# Nanobody variants against a Streptomyces anti-sigma factor antagonist

The target was an anti-sigma factor antagonist from Streptomyces.

Target sequence: MDRGTVGSASRGRLHVEIRHHGASAVVTVSGELDHHTADLLRESLEGCVDDGYARLVVDCSPLEFMDSTGLNVLLGARLKAEAAGGGVHLAGMQPVVARVFEITGAEAVFTVHDSVDAALAG

Starting nanobody: QVQLVESGGALVQPGGSLRLSCAASGFTGRIREYRWYRQAPGKEREWVAGIFLEIGTRSYEDSVEGRFTISRDDARNTVYLQMNSLKPEDTAVYYCAATEQRGGKKLSDYWGQGTQVTVSS

Predicted starting complex, target first:
Amino acid sequence: MDRGTVGSASRGRLHVEIRHHGASAVVTVSGELDHHTADLLRESLEGCVDDGYARLVVDCSPLEFMDSTGLNVLLGARLKAEAAGGGVHLAGMQPVVARVFEITGAEAVFTVHDSVDAALAG
Amino acid sequence: QVQLVESGGALVQPGGSLRLSCAASGFTGRIREYRWYRQAPGKEREWVAGIFLEIGTRSYEDSVEGRFTISRDDARNTVYLQMNSLKPEDTAVYYCAATEQRGGKKLSDYWGQGTQVTVSS
């Protein structure tokens, strides 16, 4: 069940929007994810897990830039979500962001989807 | 096939410290991450800490954060768990796990046999 936006916040050029869909939290990440903005995303994902939403779908479709600090946030959130019985699913990555996952090998440890709808169905 | 051998488990007093080791051998692909788990008598196994090797990302279960540190020695293919400020509730068998990637996206998980940590006054 999609319940619409339940939270949003911005820091610098990063905007994070959270909505719930059944037992999943859908976290839409817009703009630039780097060392200046990464703590916003970390706090948002950990907050979802703390609220009982251990299955996280990160909608990367409006994410235009990510560096290794952003990747660290996603890797850490994945382990915490898995420990809570869920995990992190990535959806809709643009090619420039997908490249960061490829060159670091991190794509292998995430479940990657073409779209949020695919991530929610699976 | 990856083999994992834990060592370093001991009896220690509350407030003490202990370093666990996990030596990996037999891998043919690339180990992507190591994780530590623990299982106390009569309880479910629980995740304790993890490290993703490519960029060194470390994560910890809330009750051990600030007290435990996961680290690695790539030359020896060994991961460590430094355990400080130990409490009786840390008593458990500690297990090392590794994720190996072989060809494409084929992931395999391997587990060690465990090492006993006992914290008792």

All structures and binding effects described here were computed, and none was checked by experiment.

## CDR2 and the helix around target Leu75

Step 1 made the mutation Phe52Ser in the nanobody's CDR2 (numbering is sequential along each chain). The phenylalanine had rested against target Leu75, Ala106 and Val109. Predicted affinity was far lower, so the starting design remained the current lead. No reliable binding pose emerged, probably because a small polar serine could not cover that hydrophobic patch.

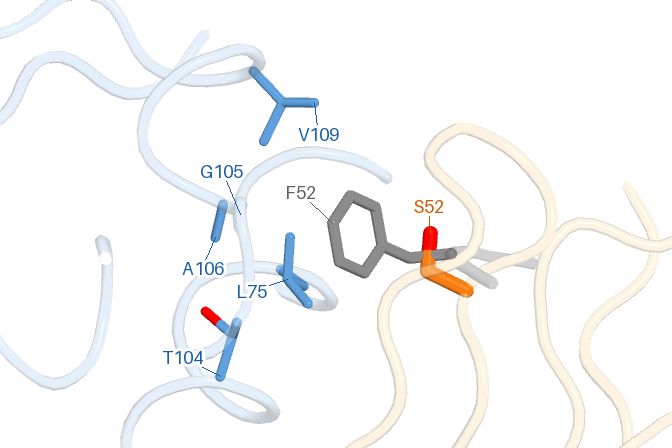
Phe52Ser, with the old side chain in gray, the new one in orange and target Leu75, Thr104, Gly105, Ala106 and Val109 in blue. In every panel, a dashed line is a polar contact in that particular model; some don't hold up in repeat predictions, and the text doesn't count them.

Step 2, Thr57Leu, replaced a CDR2 threonine that hydrogen-bonded to target Asn72 and lay against both Asn72 and Leu75. The variant came out far behind in the prediction and could not be placed on the target with confidence. Leucine's missing hydroxyl and extra bulk may both have contributed.

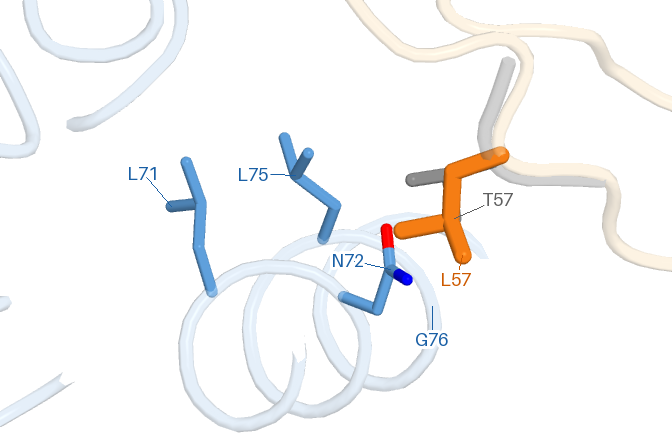
Thr57Leu laid onto the earlier design's pose, with target Leu71, Asn72, Leu75 and Gly76.

Step 3 tried Thr57Ile at the same contact with target Asn72 and Leu75. Predicted affinity was again much lower, with no dependable pose. Isoleucine shared threonine's beta branching, so that feature alone was apparently not enough.

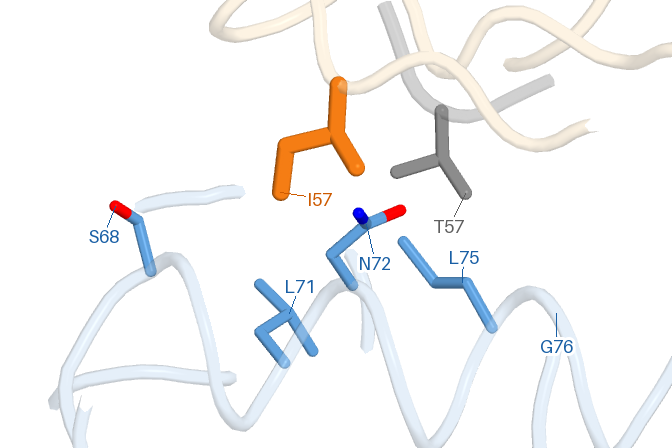
Thr57Ile beside target Ser68, Leu71, Asn72, Leu75 and Gly76.

## CDR1 at target Arg78 and Gly105

In step 4, Glu33Gln altered the CDR1 glutamate that formed a salt bridge with target Arg78. This design fell far behind in the prediction, and its position on the target was uncertain. Glutamine kept nearly the same size and shape, which pointed to the lost negative charge as the cause.

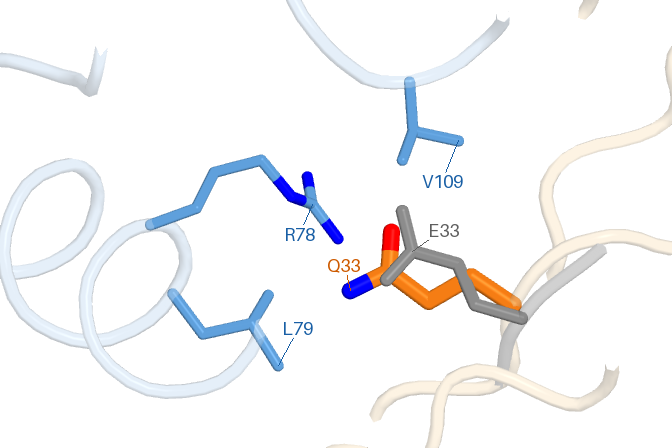
Glu33Gln laid onto the earlier design's pose, with target Arg78, Leu79 and Val109.

Step 5 changed the same partner of target Arg78 with Glu33Gly. Predicted affinity was far lower, and no convincing complex was modeled. Glycine offered the arginine no countercharge and may also have loosened the loop.

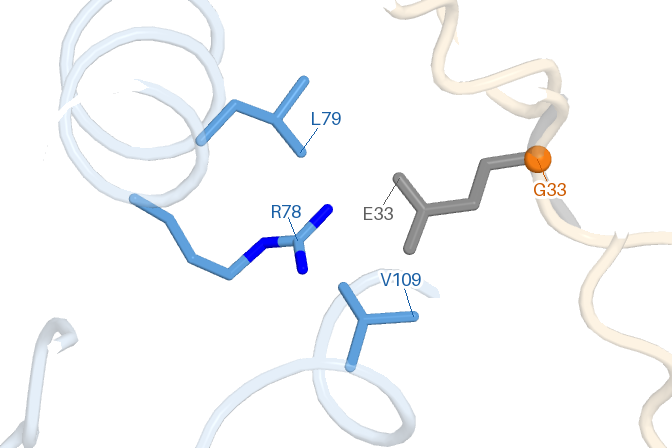
Glu33Gly overlaid on the earlier design's pose, near target Arg78, Leu79 and Val109.

Step 6, Arg32Ile, replaced the neighboring CDR1 arginine, which had leaned on Gly105 in a target loop. The variant came out ahead in the prediction and became the current lead. Ile32 only grazed target Val109, so new contacts did not explain the gain. Removing a flexible, positively charged side chain next to the salt bridge with target Arg78 may have helped.

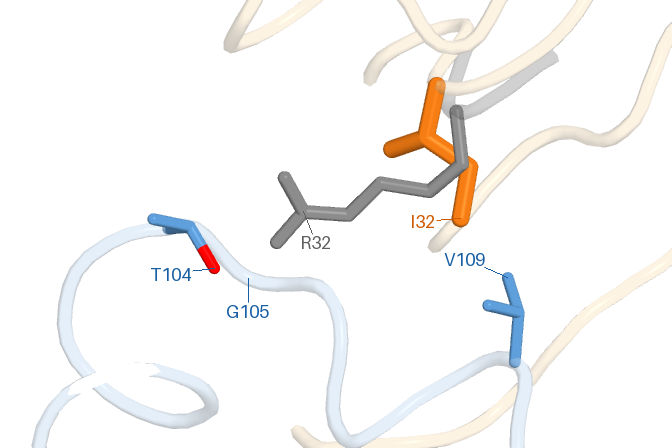
Arg32Ile with target Thr104, Gly105 and Val109.

## CDR2 positions 56 and 57

Step 7 applied Thr57Leu to the lead carrying Ile32, where the threonine still hydrogen-bonded to target Asn72 and touched Leu75. Predicted affinity was far lower. The leucine met target Leu71 and Asn72 but had neither the hydrogen bond nor the Leu75 contact. Binder Phe52 picked up target Thr104 and Gly105, while framework Trp47 lost target Ala83, suggesting that the larger side chain had shifted the nanobody.

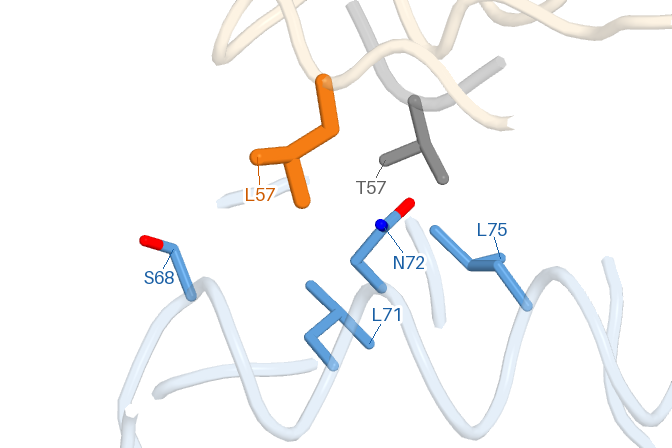
Thr57Leu among target Ser68, Leu71, Asn72 and Leu75.

In step 8, Thr57Val put a methyl group in place of the hydroxyl on the residue facing target Asn72 and Leu75. It came out behind the current lead in the prediction. Valine still touched both residues but made no hydrogen bond. Because the shapes were so similar, the hydroxyl probably accounted for this loss, with excess bulk adding to the larger penalties for leucine and isoleucine.

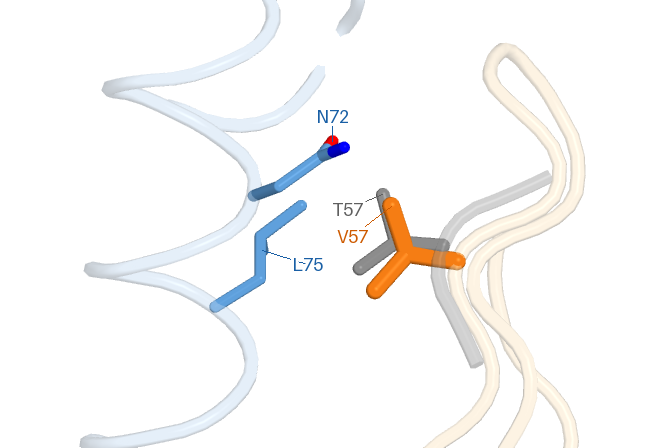
Thr57Val next to target Asn72 and Leu75.

Step 9 introduced Gly56Asp at a CDR2 position with no consistent target contact. Predicted affinity was higher, and the mutation joined Ile32 in the current lead. Asp56 made no lasting contact either, leaving the gain unexplained at the interface. An effect on loop shape or overall charge was possible.

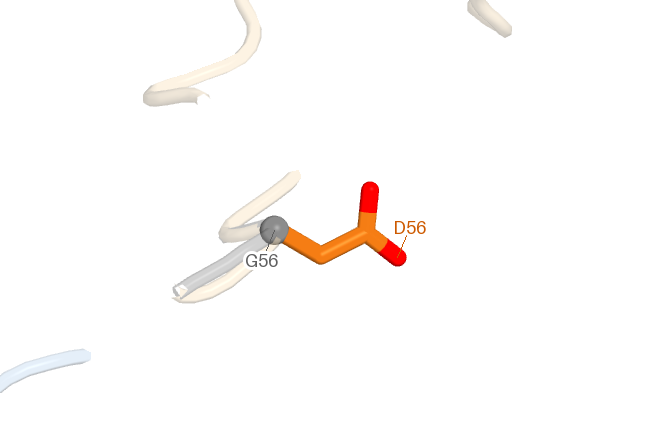
Gly56Asp, with no target residue near enough to be drawn.

## CDR1 opposite target Arg78

Step 10 tested Glu33Gln on this updated lead, whose glutamate still paired with target Arg78. The prediction put the variant far behind and gave no trustworthy pose. The mutations at positions 32 and 56 apparently could not compensate for a missing salt bridge.

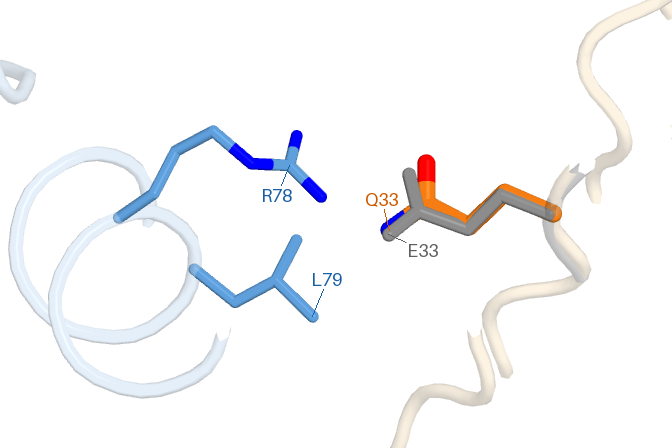
Glu33Gln superimposed on the earlier design's pose, with target Arg78 and Leu79.

Step 11, Glu33Met, exchanged the same partner of target Arg78 for a long nonpolar residue. Predicted affinity was much lower, and the binding mode was unresolved. Reach without charge seemed to be of little use here.

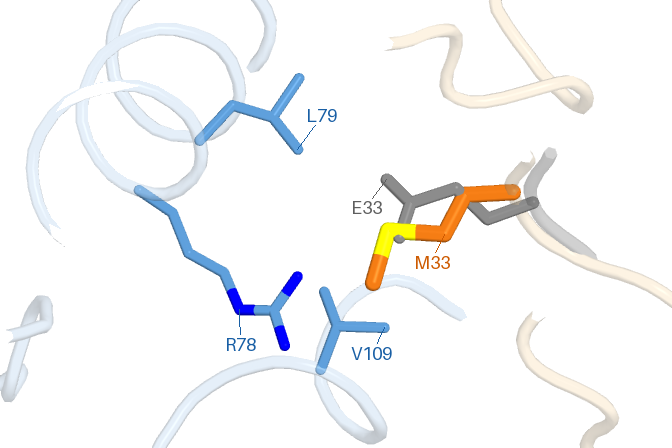
Glu33Met near target Arg78, Leu79 and Val109.

## The CDRs around target Thr104 to Ala108

Step 12 made Glu54Pro in CDR2, where the glutamate had rested on target Thr104. The design came out ahead in the prediction and took over as the current lead. Pro54 kept the Thr104 contact, while binder Ile55 lost its own. In CDR3, Gln101 gained a hydrogen bond to the backbone of target Gly105, and Gln101 and Lys106 replaced Leu107 against target Ala108. Proline may have stiffened CDR2 in a shape that let CDR3 settle more favorably.

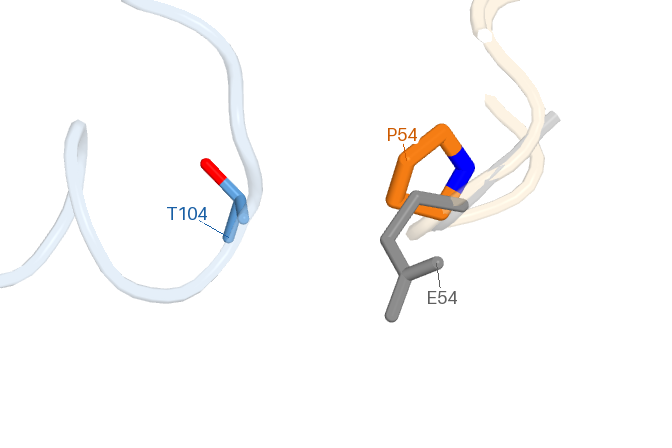
Glu54Pro beside target Thr104.

In step 13, Gln101His changed the CDR3 residue that now hydrogen-bonded to target Gly105 and touched Ala108. Predicted affinity was essentially unchanged, and the current lead kept glutamine. Histidine held the Ala108 contact without the hydrogen bond. A new backbone-to-backbone hydrogen bond between binder Gly104 and target Ala108 may have made up the difference.

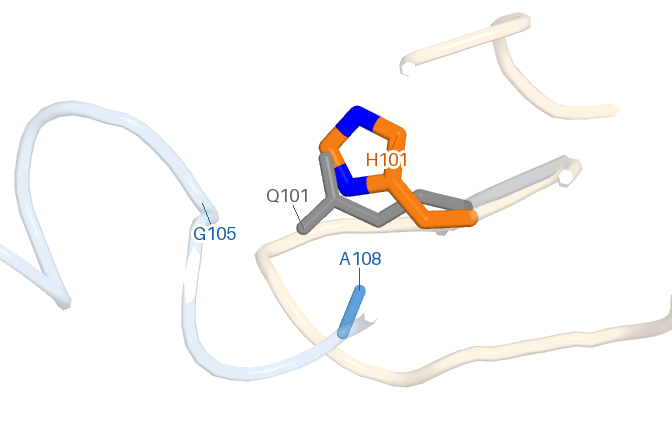
Gln101His with target Gly105 and Ala108.

Step 14 tried Ile32Met in CDR1, where the isoleucine by then lay against target Gly105. This variant came out behind in the prediction. Methionine also reached Gly105, but binder Pro54 left target Thr104, binder Gln101 lost its hydrogen bond, and binder Lys106 left target Ala108. Binder Ile55 and Leu107 regained their earlier contacts. Since isoleucine had outranked both arginine and methionine, a compact, branched side chain seemed to suit this position better than a long, flexible one.

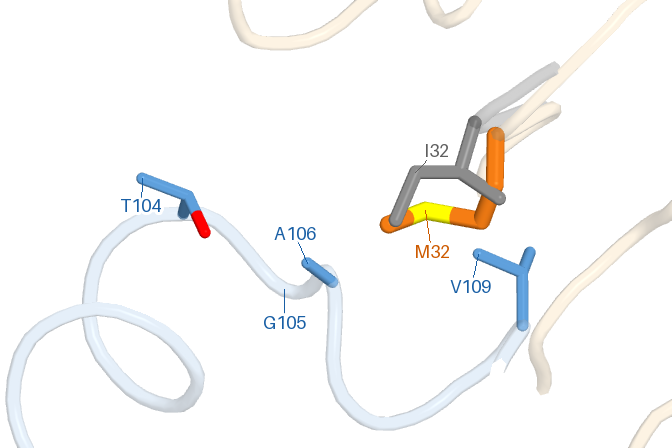
Ile32Met near target Thr104, Gly105, Ala106 and Val109.

Step 15, Lys105Gly, replaced a CDR3 lysine that only brushed target Ala108. Predicted affinity was far lower. The new glycine had no steady partner on the target, binder Gln101 lost its hold on target Gly105 and Ala108, and binder Ile55 replaced Pro54 at target Thr104. The lysine's own contact hardly explained so large a drop, but glycine may have made CDR3 too mobile to position its neighbors.

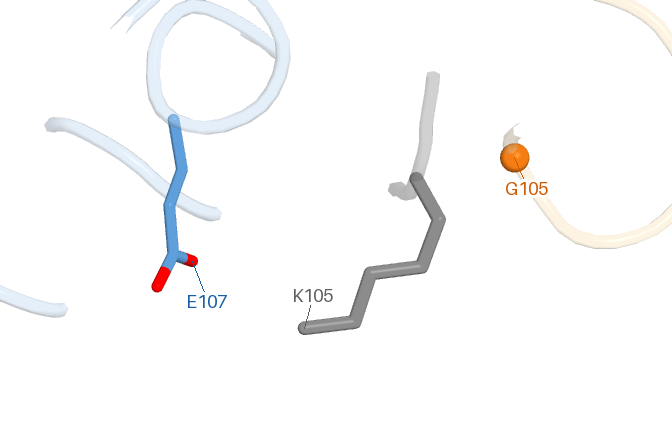
Lys105Gly in the binder, with target Glu107.

## The face around target Leu75, Arg78 and Leu79

Step 16 introduced Phe52Trp, where the CDR2 phenylalanine sat against target Leu75, Thr104, Ala106 and Val109. The variant ended up far behind in the prediction. Tryptophan covered a similar patch, trading Thr104 for Gly105. Binder Ile55 left target Leu75 and reached Ser68, while binder Trp47 and Pro54 lost target Ala83 and Thor104, respectively. Framework Asp62 also came near the like charges of target Glu46 and Asp50. The larger ring probably tilted the nanobody, so the site appeared to favor a size between serine and tryptophan.

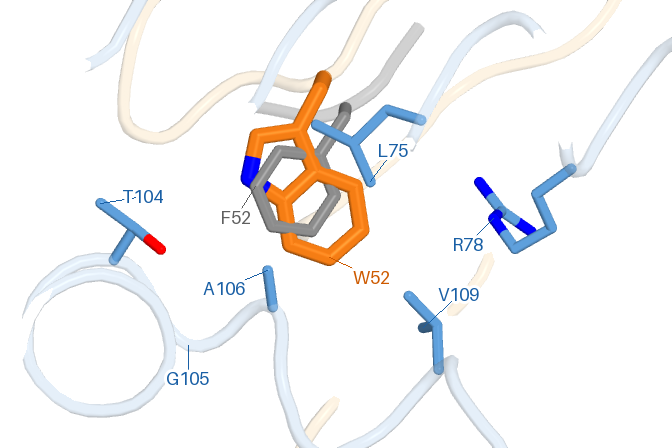
Phe52Trp among target Leu75, Arg78, Thr104, Gly105, Ala106 and Val109.

Step 17 placed Glu33Gln in the lead containing Pro54, again at the salt bridge with target Arg78. Predicted affinity was much lower, and no clear pose was found. The same result on each background strengthened the case for a negative charge here.

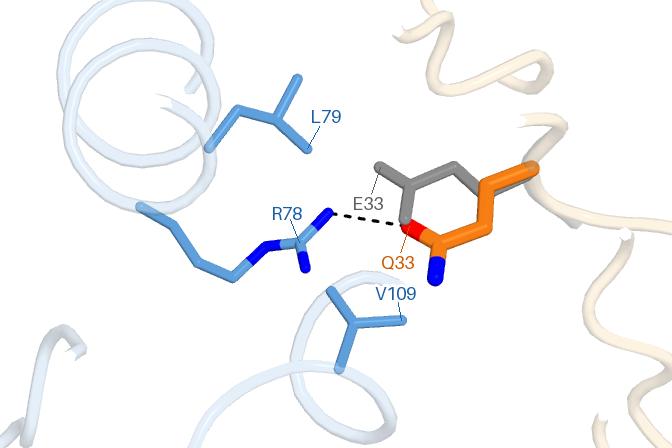
Glu33Gln with target Arg78, Leu79 and Val109.

In step 18, Gly50Ile added a side chain to a CDR2 position in faint contact with target Leu79. The design came out far behind in the prediction. Ile50 did pack against Leu79, but binder Arg35 lost that residue, and framework Trp47 lost target Lys80 and Ala83. The isoleucine likely acted as a wedge, holding the target helix away from these neighbors.

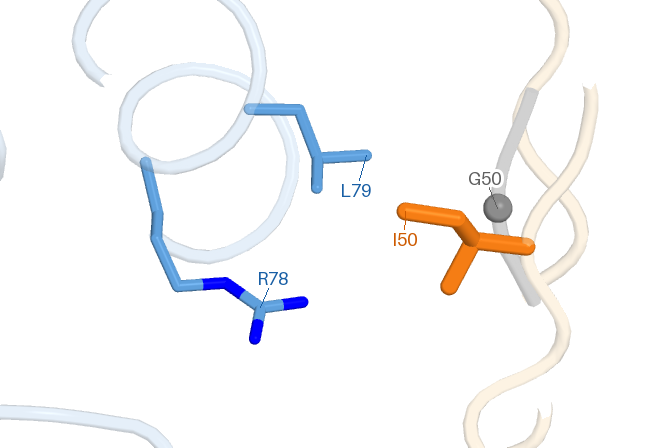
Gly50Ile beside target Arg78 and Leu79.

## The whole interface

The best design was the lead from step 12, carrying Arg32Ile, Glu54Pro and Gly56Asp. Its predicted affinity was far higher than that of the starting nanobody, and its interface was modeled with confidence.

Final nanobody: QVQLVESGGALVQPGGSLRLSCAASGFTGRIIEYRWYRQAPGKEREWVAGIFLPIDTRSYEDSVEGRFTISRDDARNTVYLQMNSLKPEDTAVYYCAATEQRGGKKLSDYWGQGTQVTVSS

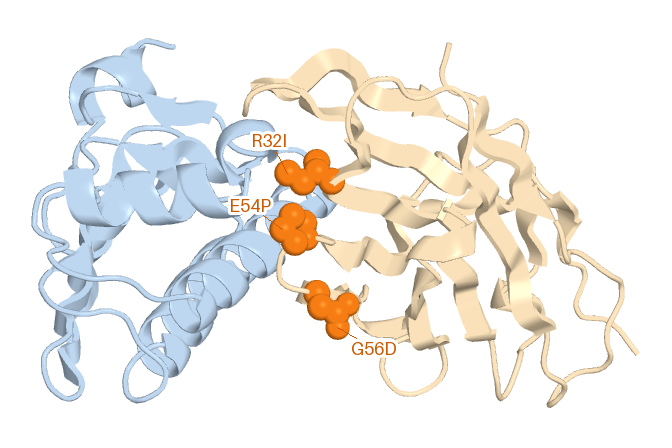
The final complex, with the target in pale blue, the binder in pale orange and side chains that differ from the start as orange spheres.

The predictions favored a binder built around a negatively charged Glu33 for target Arg78, a phenylalanine ring at 52 for target Leu75, Ala106 and Val109, and a small, hydroxyl-bearing Thr57 for target Asn72. Around this core, binder Ile55 covered target Leu71 and Leu75, binder Arg35 and Trp47 met target Leu79, and binder Asp62 formed a salt bridge with target Lys80, although these supporting positions were never varied.

Near target Thr104 to Ala108, the predictions preferred a branched isoleucine at binder position 32 and a rigid proline at 54, and accepted either glutamine or histidine at 101. They also favored Asp56 and Lys105 over glycine, despite little or no direct contact. The changes they argued against were removing the charge at 33, putting a purely hydrophobic residue at 57, using a much smaller or a larger side chain at 52, placing a long, flexible one at 32, and filling the space left by Gly50 with a bulky one.